Nonpolar and polar contacts on a nuclear transport factor 2 family protein

A binder that covers a mixed surface must bury greasy side chains without stranding the polar groups between them. This site, on a bacterial protein of the nuclear transport factor 2 family, posed that problem across helices, strands and loops, where aromatic rings lay among serines, charged side chains and backbone groups. The structures and binding effects described here were computed, and experiments might show something different.

The target sequence was: MNTPLSDRDVDGFIARAEEAAGAYVRGDMERYLDLVHHAEQFTLLPPYGGPAGRHEHRDSSVRASAGFIQDGGAVLEHVETHSWDDTLVVAMIERQHGRVEGSPDQDLSLRVTHVYRRIENEWHLVHRHADPLVDVMSLDDLQALMRR

The starting design, an 80-residue minibinder, was: SRLRRRIERLRRRVERLGDEVDDVFLSQGLFIIGQSLDYLERALDEGGDEDYIDDIIDRLERKHDVLADVFEELLEEARQ

Here is the predicted structure of the unmutated complex.
Amino acid sequence: MNTPLSDRDVDGFIARAEEAAGAYVRGDMERYLDLVHHAEQFTLLPPYGGPAGRHEHRDSSVRASAGFIQDGGAVLEHVETHSWDDTLVVAMIERQHGRVEGSPDQDLSLRVTHVYRRIENEWHLVHRHADPLVDVMSLDDLQALMRR
Amino acid sequence: SRLRRRIERLRRRVERLGDEVDDVFLSQGLFIIGQSLDYLERALDEGGDEDYIDDIIDRLERKHDVLADVFEELLEEARQ
């Protein structure tokens, strides 16, 4: 029924995800919305911690984020993909930087998982998990972080 | 000081709105404003340019107001 994703199709997803990460850290939410099609019920595990947050498909709240991070750039590294049926999982590093209002340019690199689903022959981002990119931790480092 | 009190006042507004918001993009916006406020407090502690800091606070207040306006729109739509 549905055609399996080819390697070329997956390369396209990766290219769009890279440009979307760039758009976000440039503060270009219109470009971001052109590239990222959230599912009607989208969830995010945000990089600053806490439980998964929800976003119903409402472009106004995404546009309200315009310019919060500026002058940045992003590339994707160490990309791994898994696809089957109408599902694509992408695990990656978003190597990125940007300037939060009032502060200098900073490293904002993240470890990210995206889950996409094909719904009515269109692919939607249904879930994003992002954590800050950190060096490999010792057990002591991990325990110190978690005792907070 | 006047600027430190402005920062504290905006921080409380950010926290109050954050307690009500359940849209993840609005929550991320509020978190980012908080990060900017933390930076401004450090800049004040280090004797930074107060006119510049004052201008940044103005811009952050406008960003907060945009998020608040979008939140009110979402609430109004939920009432139908």

The binder met the target mainly through its second and third helices. Each round made changes to the running best and was compared with it.

Round one tried K63M+L67F in the third helix, where Lys63 lay against the target's Phe68 and Glu101, and Leu67 against its Ala64 and Phe68. The pair probably left the binder holding the target far less tightly. Met63 kept only Phe68, Phe67 kept only Ala64, and the binder's Ile32 came away from the target's Ile69 and Val100. The lost charge or the added bulk may have disturbed the fit around Phe68.

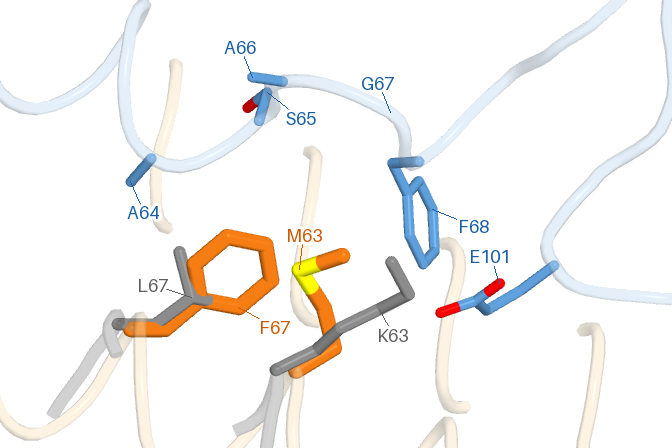
K63M+L67F near target Ala64, Phe68 and Glu101, with old side chains gray, new ones orange and target residues blue. Dashes in these pictures mark polar contacts in a single prediction; only those that persist from model to model count as bonds in the text.

Round two made F31M+V66D. Phe31, in the second helix, rested on the target's Tyr48, and Val66, in the third, on its Ala64. Afterward the binder was predicted to hold on more loosely than the running best. Met31 still reached Tyr48, but Asp66 found no lasting partner, plausibly because an alanine methyl group offers a carboxylate nothing in return for shedding water.

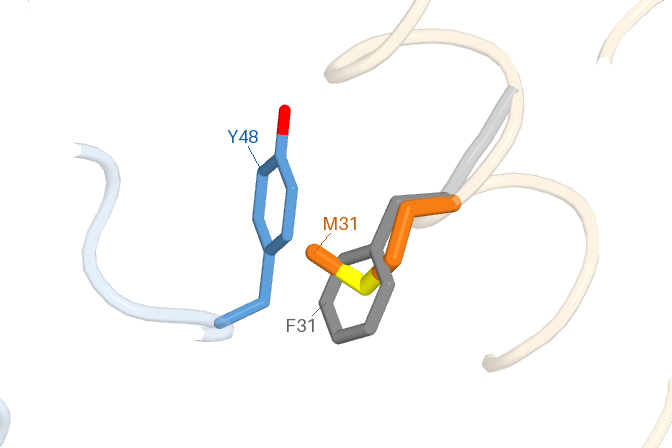
F31M beside target Tyr48.

In round three, I33H+L60V replaced an isoleucine touching the target's Phe68 and a leucine touching its Glu101. Predicted affinity was badly compromised. Both contacts survived, and His33 added a hydrogen bond to Glu101. However, the binder's Ser36 traded its bond with the Glu101 backbone for one with the side chain, and Ile32 again left the target's Ile69 and Val100. The new polar contacts apparently did not repay the lost nonpolar burial.

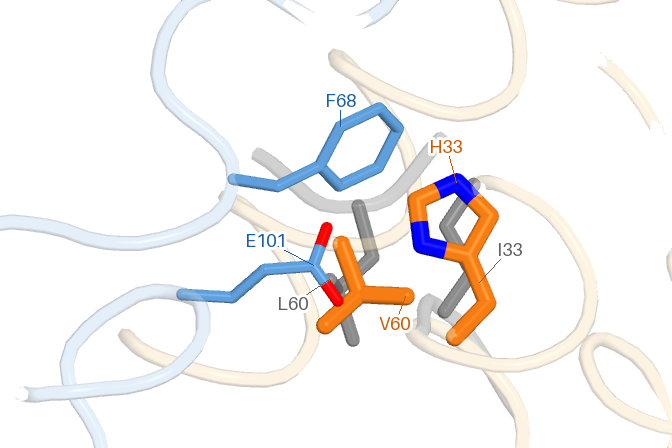
I33H+L60V with target Phe68 and Glu101.

Round four tested I56Y+K63R. Ile56, in the third helix, touched the target's Glu101 and Gly102, and Lys63 its Phe68 and Glu101. The changes likely weakened binding greatly. Tyr56 bonded to the Glu101 backbone, while Arg63 formed a salt bridge with Glu101 and bonded to the backbone of target Ala66 and Gly67. Yet the binder's Ser36 lost its hydrogen bond and Ile32 its Ile69 and Val100 contacts, suggesting that the larger side chains were accommodated at their neighbors' expense.

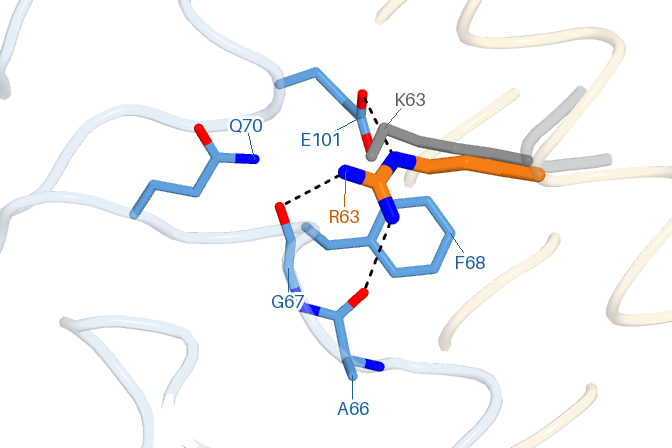
K63R among target Ala66, Gly67, Phe68 and Glu101.

Round five introduced L26M+V70M, where Leu26 lay on the target's Ser61 and Val70 on its Ser60 and Ser61. The modelled hold was looser than that of the running best. Met26 only grazed Ser61, and Met70 kept Ser60 alone. Flexible methionines may have covered these small helical residues less well than the branched side chains had.

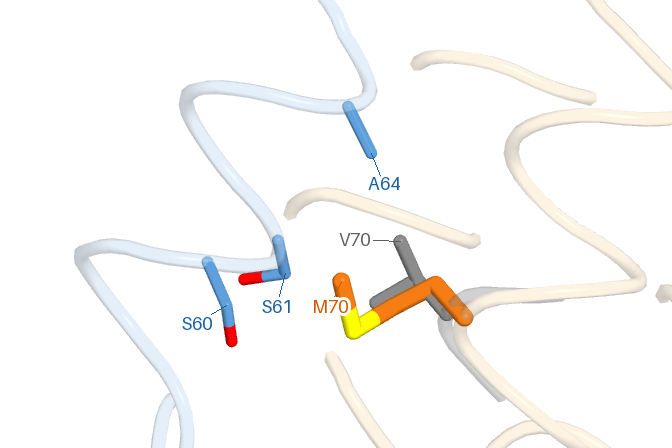
V70M facing target Ser60, Ser61 and Ala64.

Round six combined F25Y+K63P. Phe25 sat among the target's His38, Phe42, His55, Ser61 and Val62, while Lys63 touched its Phe68 and Glu101. Computed affinity declined. Tyr25 hydrogen-bonded to target Tyr32 and His38 but lost Phe42, and Pro63 lost Glu101. Proline lacks the amide hydrogen that a helix needs, so it could have caused the decline whatever the new hydroxyl contributed.

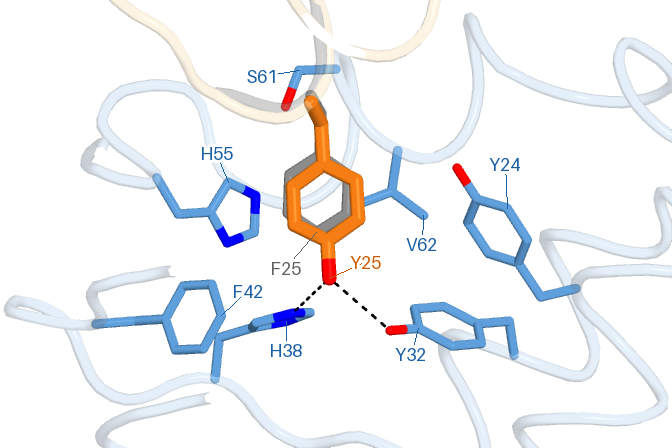
F25Y among target Tyr32, His38, Phe42 and His55.

Round seven tried L26M+E77K, altering the leucine on the target's Ser61 and the glutamate that formed a salt bridge with its Arg58. This probably left the binder less tightly bound. Met26 stayed on Ser61, but Lys77 had no stable contact, and the binder's Asp23 lost its bond to target His55. Placing a positive charge near arginine was a likely cost, although L26M had also featured in round five.

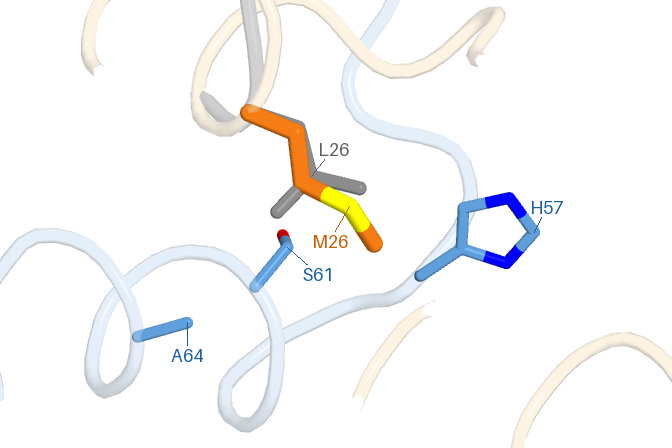
L26M beside target His57, Ser61 and Ala64.

In round eight, F31A+I56M changed the ring on the target's Tyr48 and the isoleucine on its Glu101 and Gly102. The binder was then expected to hold on far more loosely than the running best. Ala31 still touched Tyr48, though a methyl group can cover little of a ring, and Met56 kept only Gly102. The binder's Ile32 also parted from target Ile69 and Val100. Either change could have undermined the nonpolar fit.

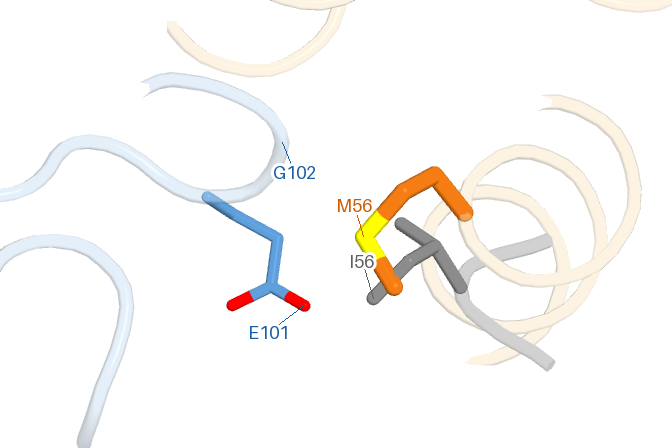
I56M near target Glu101 and Gly102.

Round nine made F31M+R59L. Phe31 rested on the target's Tyr48, and Arg59, in the third helix, formed a salt bridge with its Glu101. Predicted affinity was essentially unaltered, and the starting design remained the running best. Met31 kept Tyr48, and Leu59 still lay against Glu101. Unless the changes offset each other, the salt bridge was dispensable and methionine an adequate substitute, which pointed to V66D as the main cost in round two.

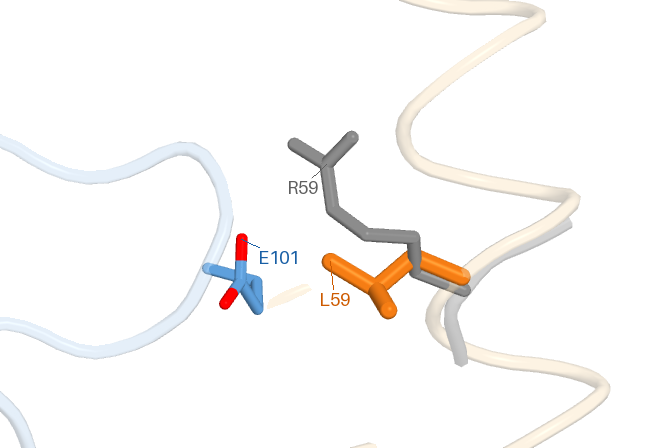
R59L beside target Glu101.

Round ten tested L26H+L74H, replacing leucines that touched the target's Ser61 and Arg58, respectively. The pair probably tightened binding, and it was carried forward. His26 hydrogen-bonded to target Ser61 and His74 to Ser60. The binder's Lys63 gained a salt bridge with target Glu101, while Glu77 lost its bridge with Arg58. Histidine can both cover a serine and bond to its hydroxyl, which may explain the gain, though neither change was tested alone.

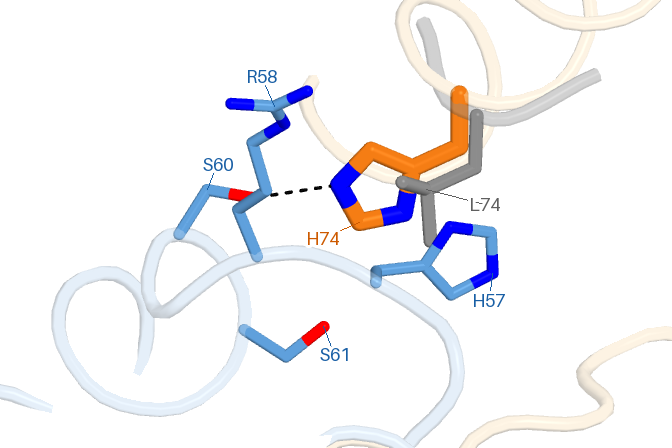
L74H near target Arg58, Ser60 and Ser61.

Round eleven introduced D23H+L60F. Asp23, in the loop before the second helix, hydrogen-bonded to the target's His55, and Leu60 touched its Glu101. The predicted hold became much looser than that of the new running best. Phe60 kept Glu101, and His23 bonded to the backbone of target Glu56 and Arg58. The binder's Val24, however, gave up its backbone pairing with target Arg54 and bonded to His55 instead. This slip along the target's strand was a plausible cause.

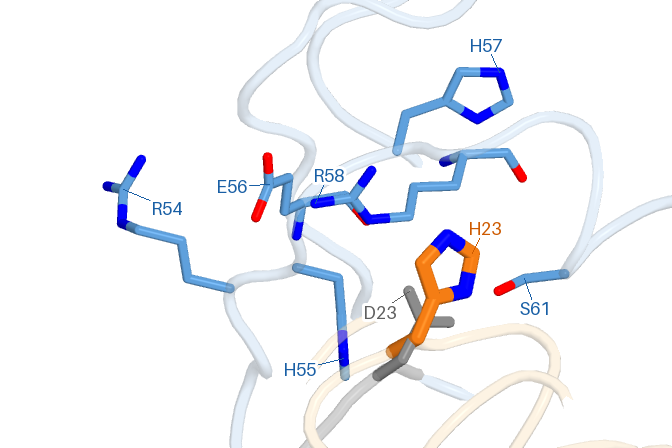
D23H along target Arg54, His55, Glu56 and Arg58.

Round twelve combined D23S+H74Y, at the aspartate bonded to the target's His55 and the histidine bonded to its Ser60. Modelled affinity fell sharply. Ser23 preserved the hydrogen bond but no longer nestled against His55, while Tyr74 lay on target Arg58 without bonding to Ser60. Loss of the carboxylate or of the serine contact may have mattered, but these modest differences did not fully explain so large a fall.

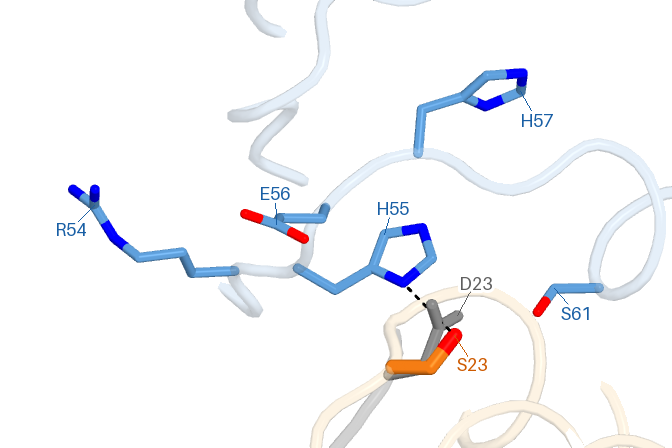
D23S beside target His55 and Ser61.

In round thirteen, F25Q+F31Q replaced the ring lodged among the target's His38, Phe42, His55, Ser61 and Val62, along with the ring on its Tyr48. Binding was probably far weaker. No reliable bound arrangement emerged, so new contacts could not be assigned. Exchanging both rings for polar amides presumably removed much of the nonpolar surface that seated the second helix.

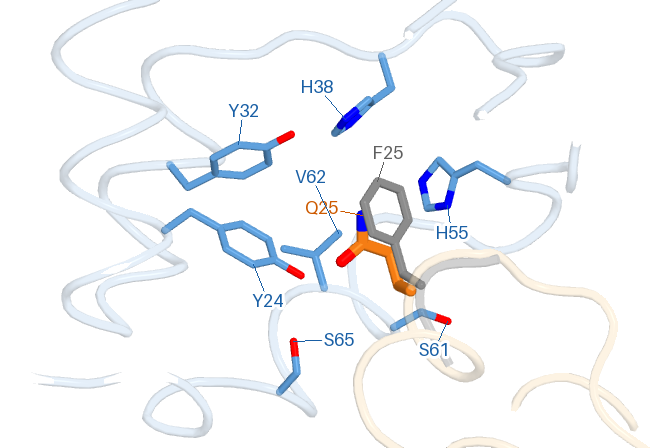
F25Q laid onto the earlier design's pose, among target His38, His55, Ser61 and Val62.

Round fourteen tried V24I+L67H. Val24 touched the target's Leu44, Gly53 and Arg54, pairing with the Arg54 backbone, and Leu67 touched its Ala64 and Phe68. The binder was predicted to hold on far more loosely than the running best. Ile24 kept valine's contacts and added target His55, and His67 bonded to the Ala64 backbone. But the binder's His26 lost its hydrogen bond, and Ile32 left target Ile69 and Val100. As in round one, a ring at position 67 may have fitted poorly.

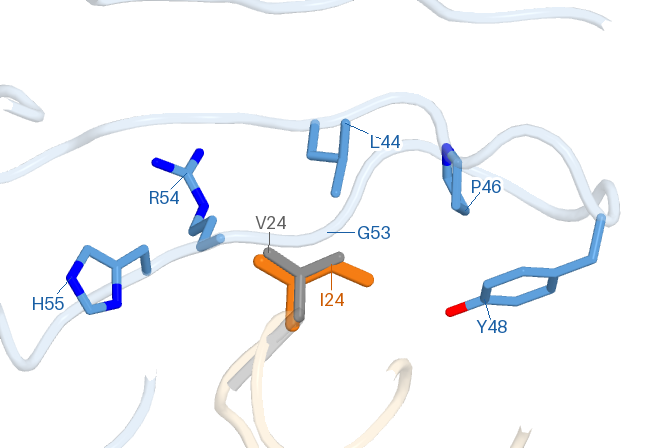
V24I against target Leu44, Gly53, Arg54 and His55.

Round fifteen made H26N+Y39S, where His26 bonded to the target's Ser61 and Tyr39, in the second helix, covered its Ser103 and Pro104. Expected affinity was compromised. Asn26 scarcely reached Ser61, and Ser39 bonded to Ser103 but left Pro104 uncovered. Both replacements could hydrogen-bond, so the missing ring surface seemed the likelier cost.

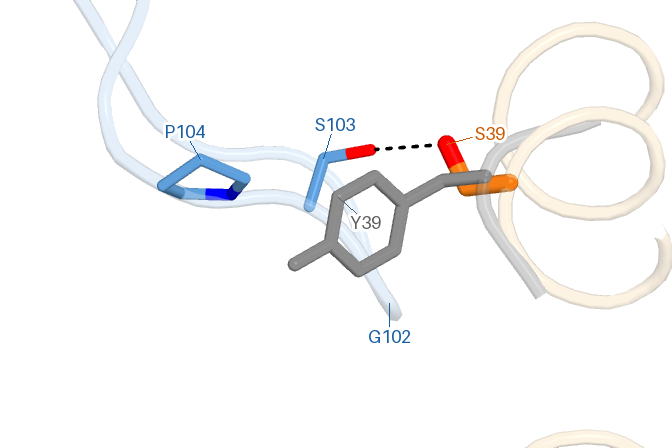
Y39S near target Gly102, Ser103 and Pro104.

Round sixteen tested D22W+K63Y. Asp22, in the binder's loop, only brushed the target's Arg54, while Lys63 touched its Phe68 and formed a salt bridge with its Glu101. The pair probably strengthened binding, and it entered the running best. Tyr63 lay against Phe68 and Glu101 and hydrogen-bonded to Glu101 and the target's Gly67 backbone. Trp22 merely grazed Arg54 and Glu56, and the binder's His26 lost its hydrogen bond. Tyrosine's union of ring and hydroxyl offered the clearer explanation, although a contribution from Trp22 could not be excluded.

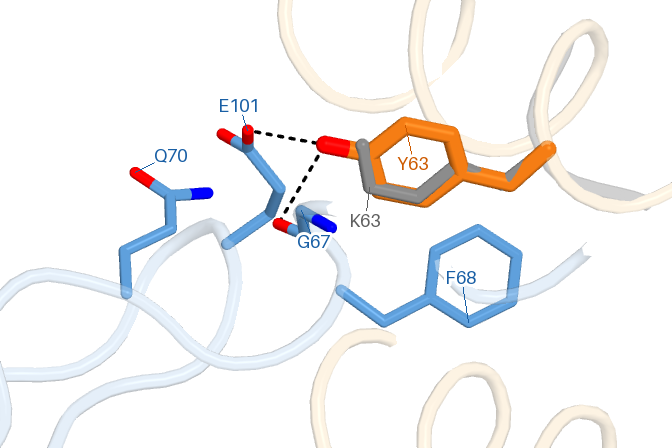
K63Y among target Gly67, Phe68 and Glu101.

Round seventeen introduced F31L+E77R. Phe31 rested on the target's Tyr48, and Glu77 had by then regained its salt bridge with target Arg58. The computed hold was far looser than that of the running best, and no dependable pose was found. Repulsion between arginines would agree with round seven, but leucine might also have covered Tyr48 poorly.

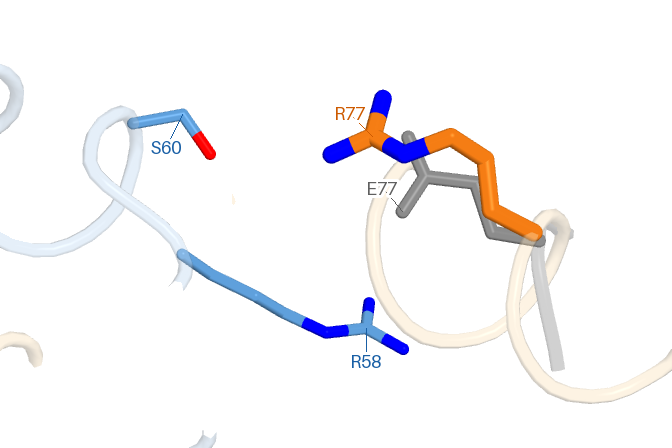
E77R laid onto the earlier design's pose, near target Arg58 and Ser60.

The best design overall came from round sixteen and carried D22W+L26H+K63Y+L74H. It was predicted to bind far better than the start, with a confidently modelled interface.

Its sequence was: SRLRRRIERLRRRVERLGDEVWDVFHSQGLFIIGQSLDYLERALDEGGDEDYIDDIIDRLERYHDVLADVFEEHLEEARQ

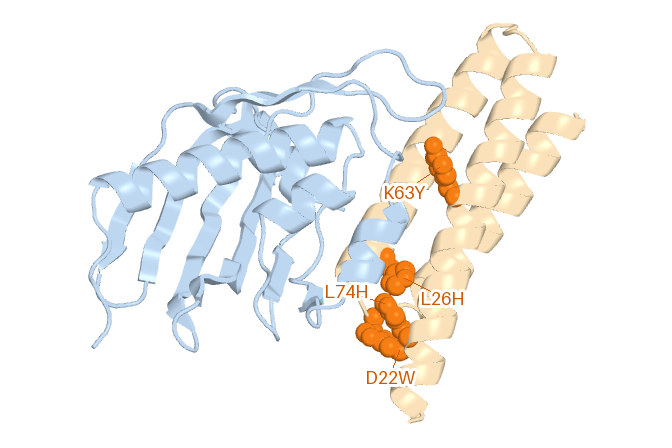
The final complex, with the target pale blue, the binder pale orange and side chains that differ from the start as orange spheres.

The predictions favored a nonpolar core bordered by side chains that could both pack and hydrogen-bond, though paired changes left individual contributions uncertain. On the binder, they favored Phe25 in the pocket around target Phe42, and phenylalanine or perhaps methionine at position 31 against target Tyr48. Branched side chains at binder positions 32, 33, 66 and 67 suited the target's Ala64, Phe68, Ile69 and Val100 patch, and every round that pulled Ile32 off Ile69 and Val100 brought a large predicted loss.

Around that core, the predictions favored the binder's Asp23 and Val24 aligned with the target's strand, His26 and His74 facing its serines, Tyr39 over its Pro104, and Tyr63 between its Phe68 and Glu101, with Ile56 and Leu60 retained alongside Glu101. They disfavored a positive charge at binder position 77 opposite target Arg58, a carboxylate at 66, rings at 67, and small or polar replacements for the phenylalanines. Above all, they disfavored new hydrogen bonds gained at the price of established packing or backbone pairing.